# Tuning a nanobody against a Kordiimonas transcriptional regulator

The target was a BlaI/MecI/CopY family transcriptional regulator from Kordiimonas, possibly just one domain of it. The binder was a nanobody, numbered here sequentially rather than by an antibody scheme.

Target sequence: MSKNIKLSDQQYQIVRALWELGEGSAKDVQHHIKELNLAHTTVGTILTRLEKKGVLVSEPRGRQRIFKAIVSEEDIQQNMVSSLVSTLFKGNASSLLAHLVRENEFSDDDLEEIRSLLDNNKNQGE

Starting nanobody: QVQLQESGGGLVQAGGSLRLSCAASGSVSSSYNMTWYRQAPGKQREWVATMLSSGRKSYASSVEGRFTLSRDNAKNTVYLQMNSLKPEDTAVYYCNLIQSGDQYWGQGTQVTVSS

Here is the predicted structure of the unmutated complex.
């Protein structure tokens, strides 16, 4: 069955920890993101929920359960951005971009990188 | 909008090999993740192997060293080469595709390994 994957900020941080670790137990993840100050049981609960969402898989390894991400960061970012565009910007990506420009969310380096990407798409012949 | 078709299952003797294919059709993105699961009768579905969109591969410990993933991007197909098959590998094998946060499942292909 098809399923939309949407992550809270906290869920995203845990999945990102697994991308950086490759794989890990709840203890490994907790240690990796210790600055978030999450209890071990909280991390375990979130990992289990992420597995039920189809974001992670796990297998037992000795006395621990080892988790891995089965989605890419780009895939999740695409989904979250698409959801934002559809729900808050009426499906109009240019409205999101205009919002970011008005809020000064782009540095000069960001704008130059964006210009380069746009020029590449315009010159479709790579 | 994406359809998955598994193939390559069948009956094989222990120690033998099979190659499963999972072909994706429809609105397939250039960036997708594909995972193989299996389910034996009376058991829970278990993870087997994953090919991330980056090409990174991972395997369950029970199959590592015996199973190998590969991808043909032109055909939107991921393969699972299964070597040194054991009776314990007998199951229905399912492929799962995730793109842009949407999940799609195939119908499964039976693999039976006789002793």
């Amino acid at each position: 069955m098809s399923k939309n994957i949407k992550l809270s900020d906290q869920q995203y941080q845990i999945v990102r920890a697994l991308w950086e670790l490759g794989e890990g137990s709840a203890k490994d993840v907790q240690h990796h993101i210790k600055e978030l100050n999450l209890a071990h049981t909280t991390v375990g609960t979130i990992l289990t929920r992420l597995e039920k969402k189809g974001v992670l898989v796990s297998e037992p390894r000795g006395r621990q359960r080892i988790f891995k991400a089965i989605v890419s960061e780009e895939d999740i970012q695409q989904n979250m951005v698409s959801s934002l565009v559809s729900t808050l910007f009426k499906g109009n990506a240019s409205s999101l971009l205009a919002h970011l420009v008005r809020e000064n969310e782009f540095s000069d380096d960001d704008l130059e990188e964006i210009r380069s990407l746009l020029d590449n798409n315009k010159n479709q012949g790579e | 909008q994406v359809q998955l078709q598994e193939s390559g299952g069948g009956l094989v003797q222990a120690g033998g090999s099979l190659r499963l294919s999972c072909a994706a059709s429809g609105s397939v993105s250039s960036s997708y993740n594909m995972t193989w699961y299996r389910q034996a009768p009376g058991k829970q579905r278990e993870w087997v192997a994953t090919m991330l969109s980056s090409g990174r591969k991972s395997y369950a410990s029970s199959v590592e060293g015996r199973f190998t993933l590969s991808r043909d991007n032109a055909k939107n197909t991921v393969y699972l080469q299964m070597n040194s098959l054991k009776p314990e590998d007998t199951a229905v094998y399912y492929c799962n595709l995730i793109q842009s946060g949407d999940q799609y499942w195939g119908q499964g292909t039976q693999v039976t390994v006789s002793s």

The starting site centered on the target's hydrophobic Ile70 and Val71. It reached a strand carrying Val57 and Glu59, the N-terminal segment, and a helix carrying Asp75.

All structures and outcomes here are model predictions, and experiments might show something different. A script chose the substitutions, applying each set to the running best.

## 1. I98R+G101S

The I98R+G101S variant was predicted to bind less strongly. In CDR3, Ile98 had rested against target Ile5 and Val71, while Gly101 made a backbone hydrogen bond with Ile5. The variant could not be placed reliably, though a charged arginine seems a poor match for that greasy patch. The starting design stayed.

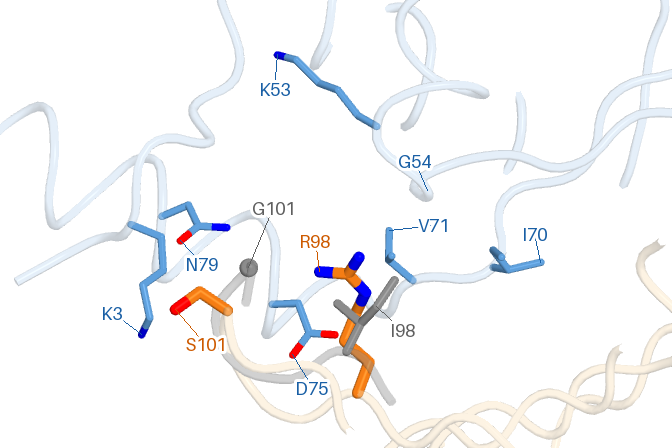
I98R+G101S near target Gly54, Val71 and Asp75, with old side chains gray, new ones orange and target residues blue. Only one of the repeated predictions is pictured each time, with dashes for its possible hydrogen bonds; a bond that most other predictions lack is treated as absent in the text.

## 2. N33D+T50Q

Against the target, N33D+T50Q was predicted to perform worse than the running best. Asn33 in CDR1 had leaned on target Val71, and Thr50 in CDR2 on Ile70. No dependable pose emerged, but a charge and a longer polar side chain may both sit badly on hydrophobic residues. The pair was dropped.

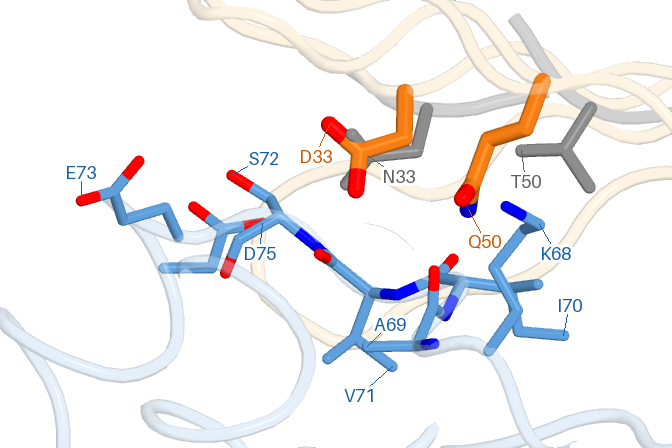
N33D+T50Q near target Ile70, Val71 and Asp75.

## 3. R56G+S100D

With R56G+S100D, predicted affinity worsened. Arg56 in CDR2 had only brushed target Trp19 and Gly22, whereas Ser100 in CDR3 hydrogen-bonded to Asp75 and Gln78. The new arrangement was uncertain. Repulsion between the new aspartate and target Asp75 is one possible cause, and neither substitution was kept.

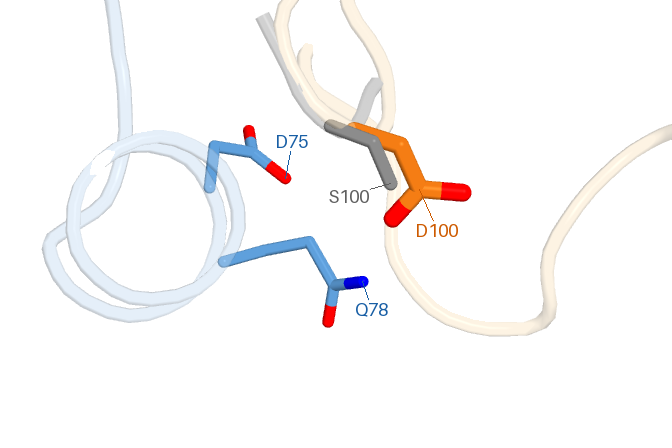
S100D beside target Asp75 and Gln78.

## 4. S31T+L52V

Let's talk about S31T+L52V, which hurt modelled binding. Ser31 in CDR1 had grazed target Glu74, and Leu52 in CDR2 had lain against Ile70. Valine has less reach than leucine, but without a trustworthy pose the loss could not be pinned on it. Both were discarded.

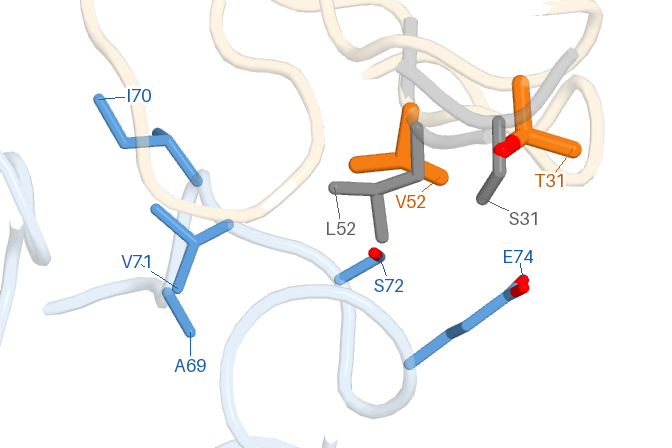
S31T+L52V near target Ile70 and Glu74.

## 5. N33R+Y59F

Once N33R+Y59F was in the sequence, expected affinity was lower. Tyr59 in CDR2 had hardly met target Lys68, so Asn33, pressed against Val71, seemed to have more to lose. Arginine may have been too bulky there, although the variant's position was unresolved. The starting design remained.

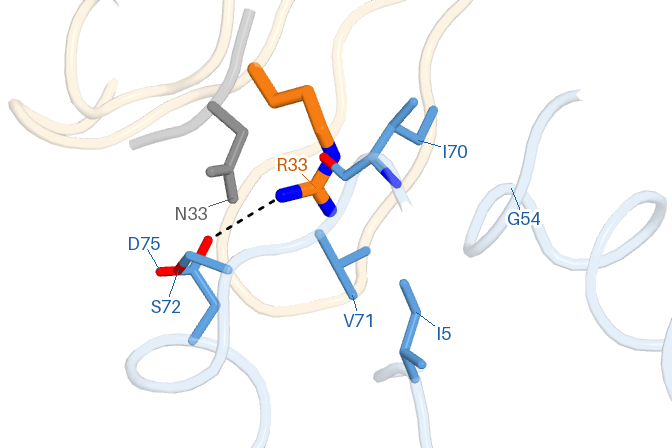
N33R near target Ile70, Val71 and Asp75.

## 6. S100G+D102T

The S100G+D102T variant was expected to bind more weakly. Glycine removed the hydroxyl of Ser100, which had been bonded to target Gln78. Threonine removed a negative charge from CDR3 at the fringe of target Ser2, Lys3 and Asn4. Either could have mattered, but no clear pose showed which, and both were dropped.

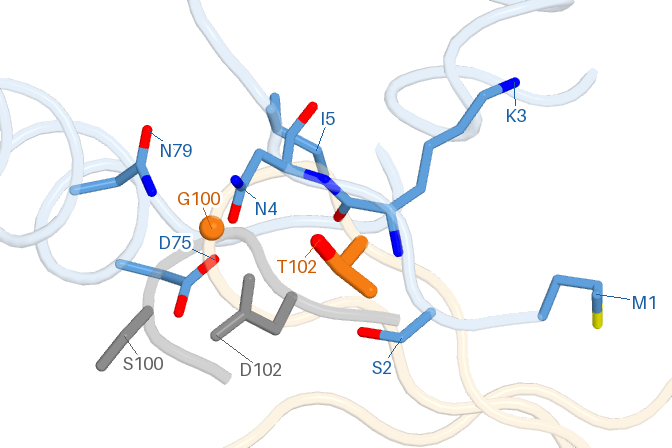
S100G+D102T overlaid on the earlier design's pose, near target Lys3, Asn4 and Asp75.

## 7. T50F+S58Y+I98V

The T50F+S58Y+I98V variant was predicted to fall short of the running best. It put aromatic rings in CDR2, where Thr50 met target Ile70 and Ser58 skimmed Lys68, and shortened the side chain touching target Ile5 and Val71. Crowding or lost packing is plausible, but the complex was too uncertain to tell. None was kept.

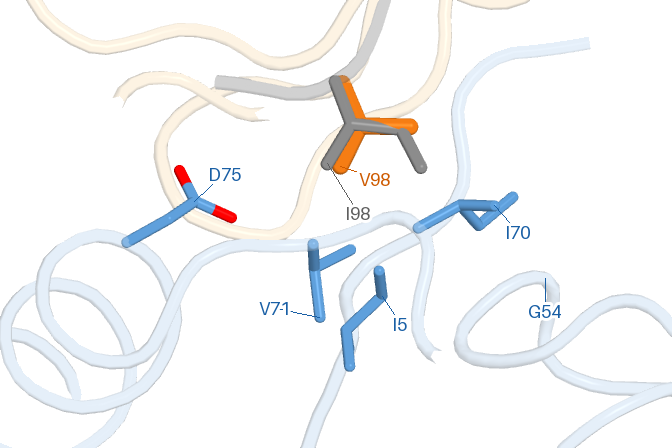
I98V overlaid on the earlier design's pose, near target Ile5 and Val71.

## 8. S100G+D102S

For S100G+D102S, computed affinity fell. As in candidate 6, the nanobody gave up the serine facing target Gln78 and the aspartate near Lys3, and no reliable pose resulted. Choosing serine over threonine at 102 did not rescue the combination, so the starting design stayed.

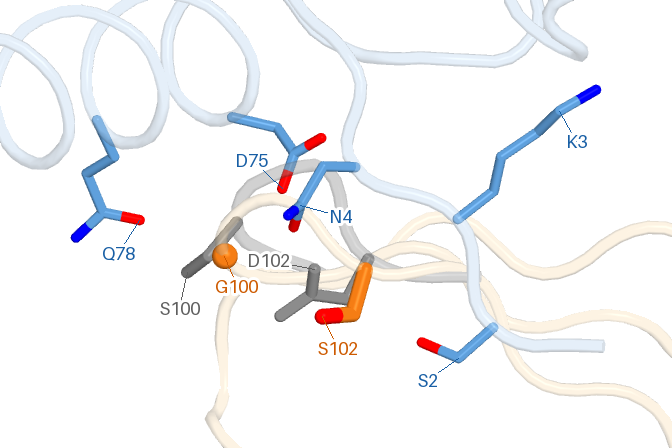
S100G+D102S overlaid on the earlier design's pose, near target Lys3, Asp75 and Gln78.

## 9. I98L+Q99L

Next came I98L+Q99L, which helped predicted binding. The pose shifted. Leu98 only brushed target Ile5, Lys53, Gly54 and Val71, and Leu99 had no lasting contact where glutamine had grazed Asp75.

The backbone bonds from Ser100 to target Asp75 and from Gly101 to Ile5 disappeared. Meanwhile, the nanobody's Gln103 gained a hydrogen bond to the target's Lys52 backbone and settled against Gly54. The benefit may therefore have come from reseating CDR3. This became the running best.

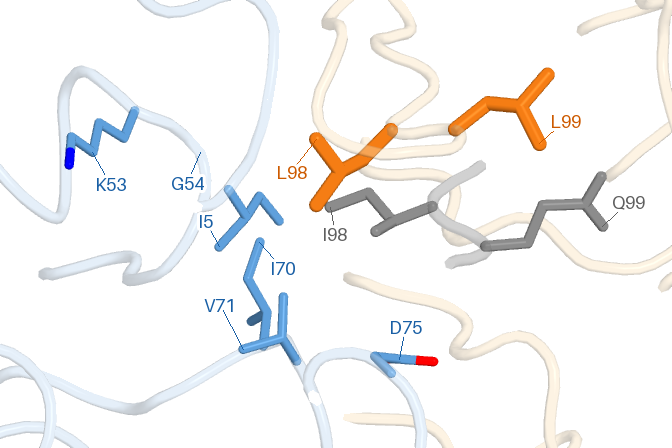
I98L+Q99L near target Ile5, Gly54, Val71 and Asp75.

## 10. G101R+D102S

With G101R+D102S in place, expected affinity was far lower. Both CDR3 positions had lightly touched the target's N-terminal segment around Lys3. The pair made the loop more positive beside a lysine-rich stretch, which suggests repulsion, though there was no credible pose to confirm it. Candidate 9 remained the running best.

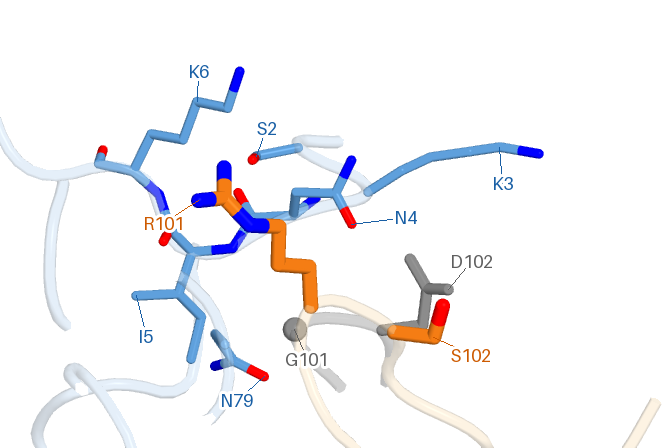
G101R+D102S overlaid on the earlier design's pose, near target Lys3, Asn4 and Lys6.

## 11. Y32N+S58L

The Y32N+S58L variant was predicted to bind more strongly. Position 32 in CDR1 made no consistent contact before or after, while position 58 went from skimming target Lys68 to skimming Ala69 and Ile70.

Leu98 now packed against target Gly54 in place of Gln103. Hydrogen bonds from Asn33 to target Asp75 and from Gln103 to the Lys53 backbone were lost. These contacts do not readily explain the gain, but the variant became the running best.

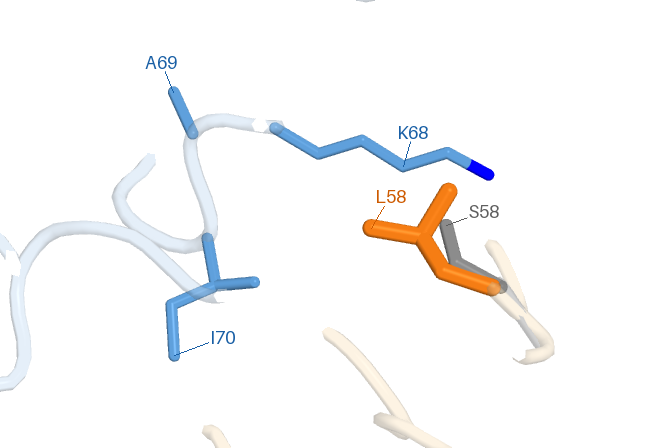
S58L near target Lys68, Ala69 and Ile70.

## 12. N32Y+L52V

Against the target, N32Y+L52V was predicted to perform on par with the running best. The restored tyrosine still found no regular partner, and Val52 only grazed target Ile70, where leucine had packed. That looser contact apparently cost little, unless the tyrosine offset it. Candidate 11 stayed.

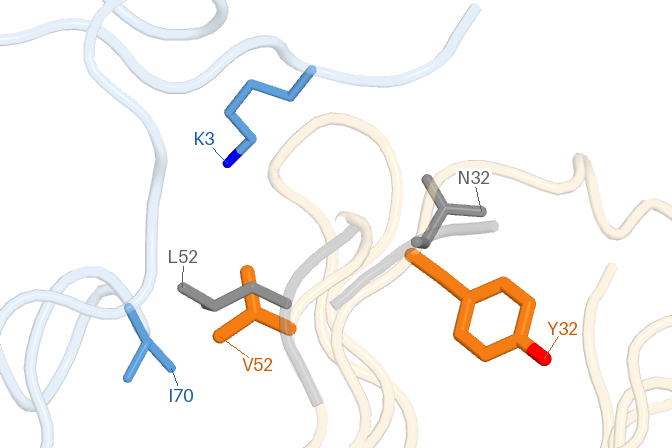
N32Y+L52V near target Lys3 and Ile70.

## 13. L52V+S53Y

With L52V+S53Y, modelled affinity worsened. Val52 again loosened the contact with target Ile70. Tyr53 in CDR2, unlike the idle serine before it, hydrogen-bonded to target Ser72 and lay against Asp75, and Gln103 regained its bond to the Lys53 backbone.

Added contacts were thus no guarantee of improvement. Covering a carboxylate with a ring may have carried a desolvation cost. The pair was dropped.

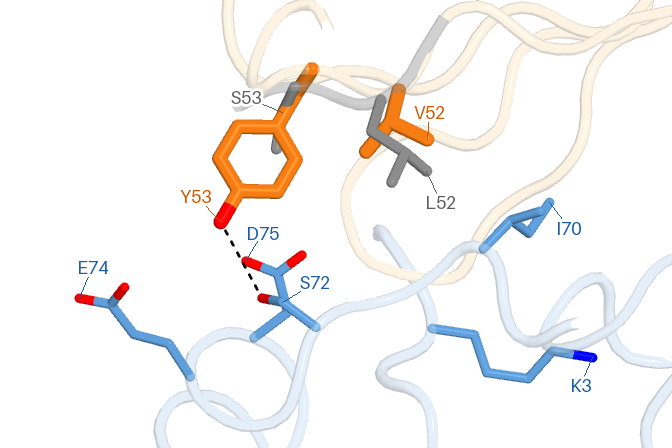
L52V+S53Y near target Ile70, Ser72 and Asp75.

## 14. L52M+S100G

Now consider L52M+S100G, which helped computed binding. Flexible, hydrophobic Met52 preserved the packing on target Ile70. Ser100 had by now been bonding to the target's Ser2 backbone, and Gly100 instead made a backbone-to-backbone hydrogen bond with Asn4. Gln103 recovered its bond to the target's Lys53 backbone, while Leu98 eased off Gly54.

S100G had also appeared in candidates 6 and 8, so its effect may depend on the pose or on the accompanying substitution. This variant became the running best.

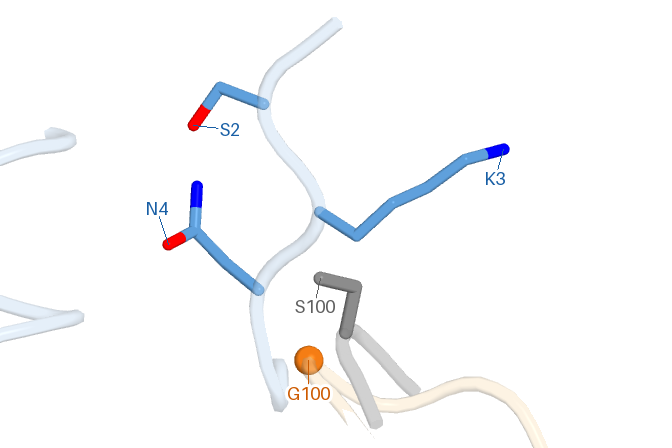
S100G beside target Ser2, Lys3 and Asn4.

## 15. S30D+S31W+G101D

Once S30D+S31W+G101D was introduced, predicted affinity was higher. The CDR1 serines had made no stable contact. Asp30 now packed against target Lys3 and formed a salt bridge with it, while Trp31 merely brushed that lysine. Where Gly101 had grazed target Asn4 and Ile5, Asp101 lay against Lys6, hydrogen-bonded to its backbone and formed a salt bridge with Lys53.

The nanobody's Asn32 also engaged, bonding to the target's Lys3 backbone and packing on Lys3 and Ile5, although Gly100 lost its bond to Asn4. Matching acids to lysines is a likely explanation, but no substitution was tested alone. All three were carried into the running best.

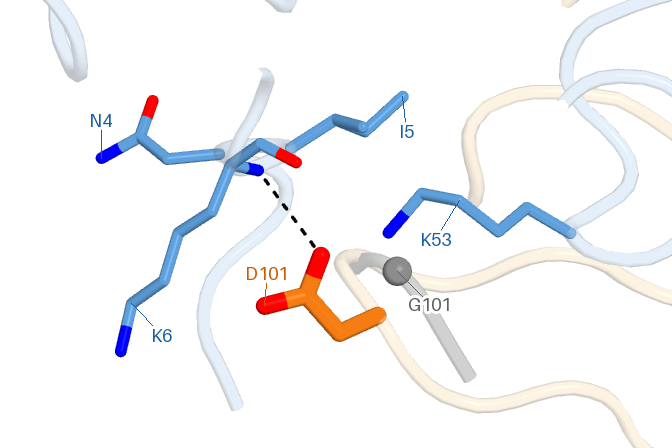
G101D near target Lys6 and Lys53.

## 16. S27D+N33P

The S27D+N33P variant was expected to bind less strongly. In CDR1, Asp27 lost serine's faint contact with target Met1. Asn33 had been hydrogen-bonding to the target backbone at Gly54 and Ile70 and packing on Ile70, whereas proline, which cannot donate a hydrogen bond, only skimmed Ile70 and Val71.

Neighboring Asn32 also let go of target Lys3 and Ile5, suggesting a wider disturbance of the loop. The pair was discarded.

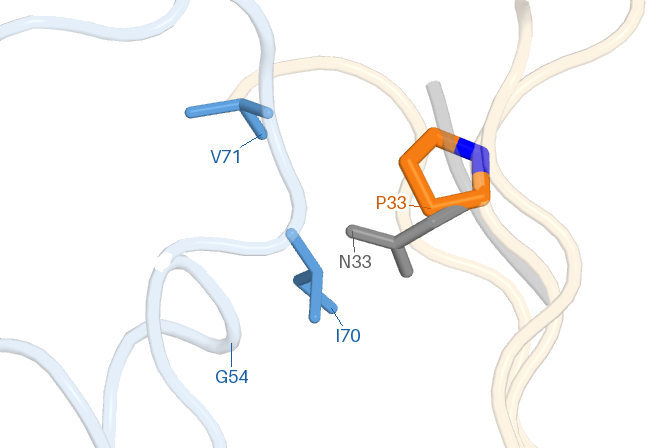
N33P near target Gly54, Ile70 and Val71.

## 17. D30Q+N33M

The D30Q+N33M variant was predicted to perform far worse than the running best. Glutamine removed the charge paired with target Lys3, and methionine removed the amide suited to the backbone at Gly54 and Ile70. The variant could not be positioned with confidence, and losing both polar anchors may explain the large drop. Neither was kept.

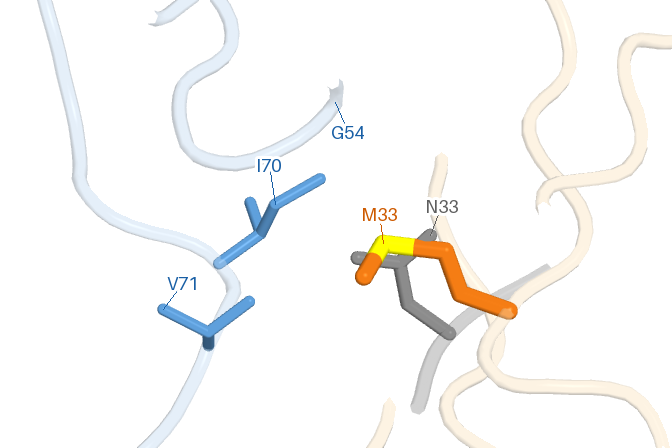
N33M near target Gly54, Ile70 and Val71.

## 18. N32L+T50I

For N32L+T50I, expected affinity declined. Leu32 packed on target Ile5, Val71 and Asp75, but lacked asparagine's hydrogen bonds to Asp75 and the Lys3 backbone. Ile50 kept the contact with target Ile70 and added Val57.

Elsewhere, Trp47 bonded to the target's Ser58 backbone and Met52 met Ser72. The nanobody's Ser53 switched its hydrogen bond from target Lys3 to Asp75, and Gln103 stopped packing on Lys53. The extra hydrophobic contact apparently did not repay the lost polar ones, and the pair was dropped.

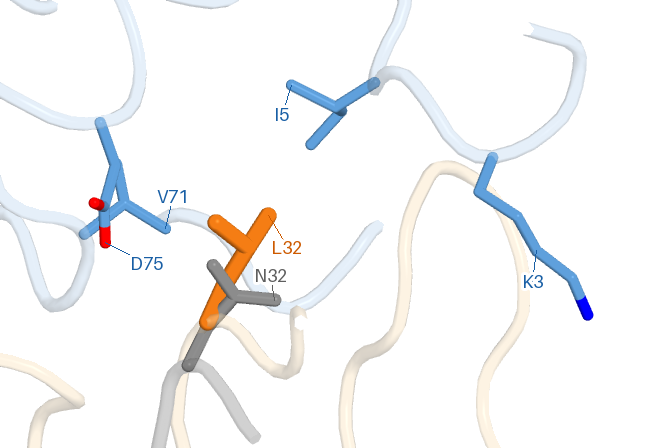
N32L near target Lys3, Ile5, Val71 and Asp75.

## The best design

Candidate 15 was the best overall, with a confidently modelled interface and far better predicted binding than the start. It carried S30D+S31W+Y32N+L52M+S58L+I98L+Q99L+S100G+G101D.

Final nanobody: QVQLQESGGGLVQAGGSLRLSCAASGSVSDWNNMTWYRQAPGKQREWVATMMSSGRKLYASSVEGRFTLSRDNAKNTVYLQMNSLKPEDTAVYYCNLLLGDDQYWGQGTQVTVSS

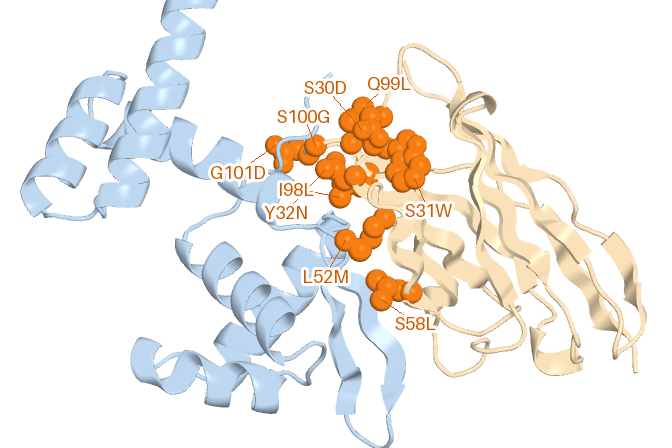
The final complex, with the target pale blue, the binder pale orange and side chains that differ from the start as orange spheres.

## What this target wants

The predictions favored hydrophobic packing surrounded by well-placed polar groups. Thr50 and Met52 covered target Ile70, with Met52 also reaching Val71. Leu98 rested on target Gly54, and Leu99 on Met1 and Lys3. From the framework, Val2 met target Met1, Trp47 lay on Val57 and Glu59, and Ser61 hydrogen-bonded to Glu59.

Near the target's lysines, the models preferred acids: Asp30 for Lys3 and Asp101 for Lys53. Exposed target backbone suited amides, with Asn32 at Lys3, Asn33 at Gly54 and Ile70, and Gln103 at Lys52 and Lys53. Asn32 also bonded to target Asp75, and Ser53 to Lys3.

The predictions argued against replacing Asn33 or Thr50, since every candidate that did so fared worse. They also disfavored arginine at 98 or 101, and leucine at 32 once that asparagine was engaged. Because substitutions always came in groups, these are tendencies of the models rather than isolated effects.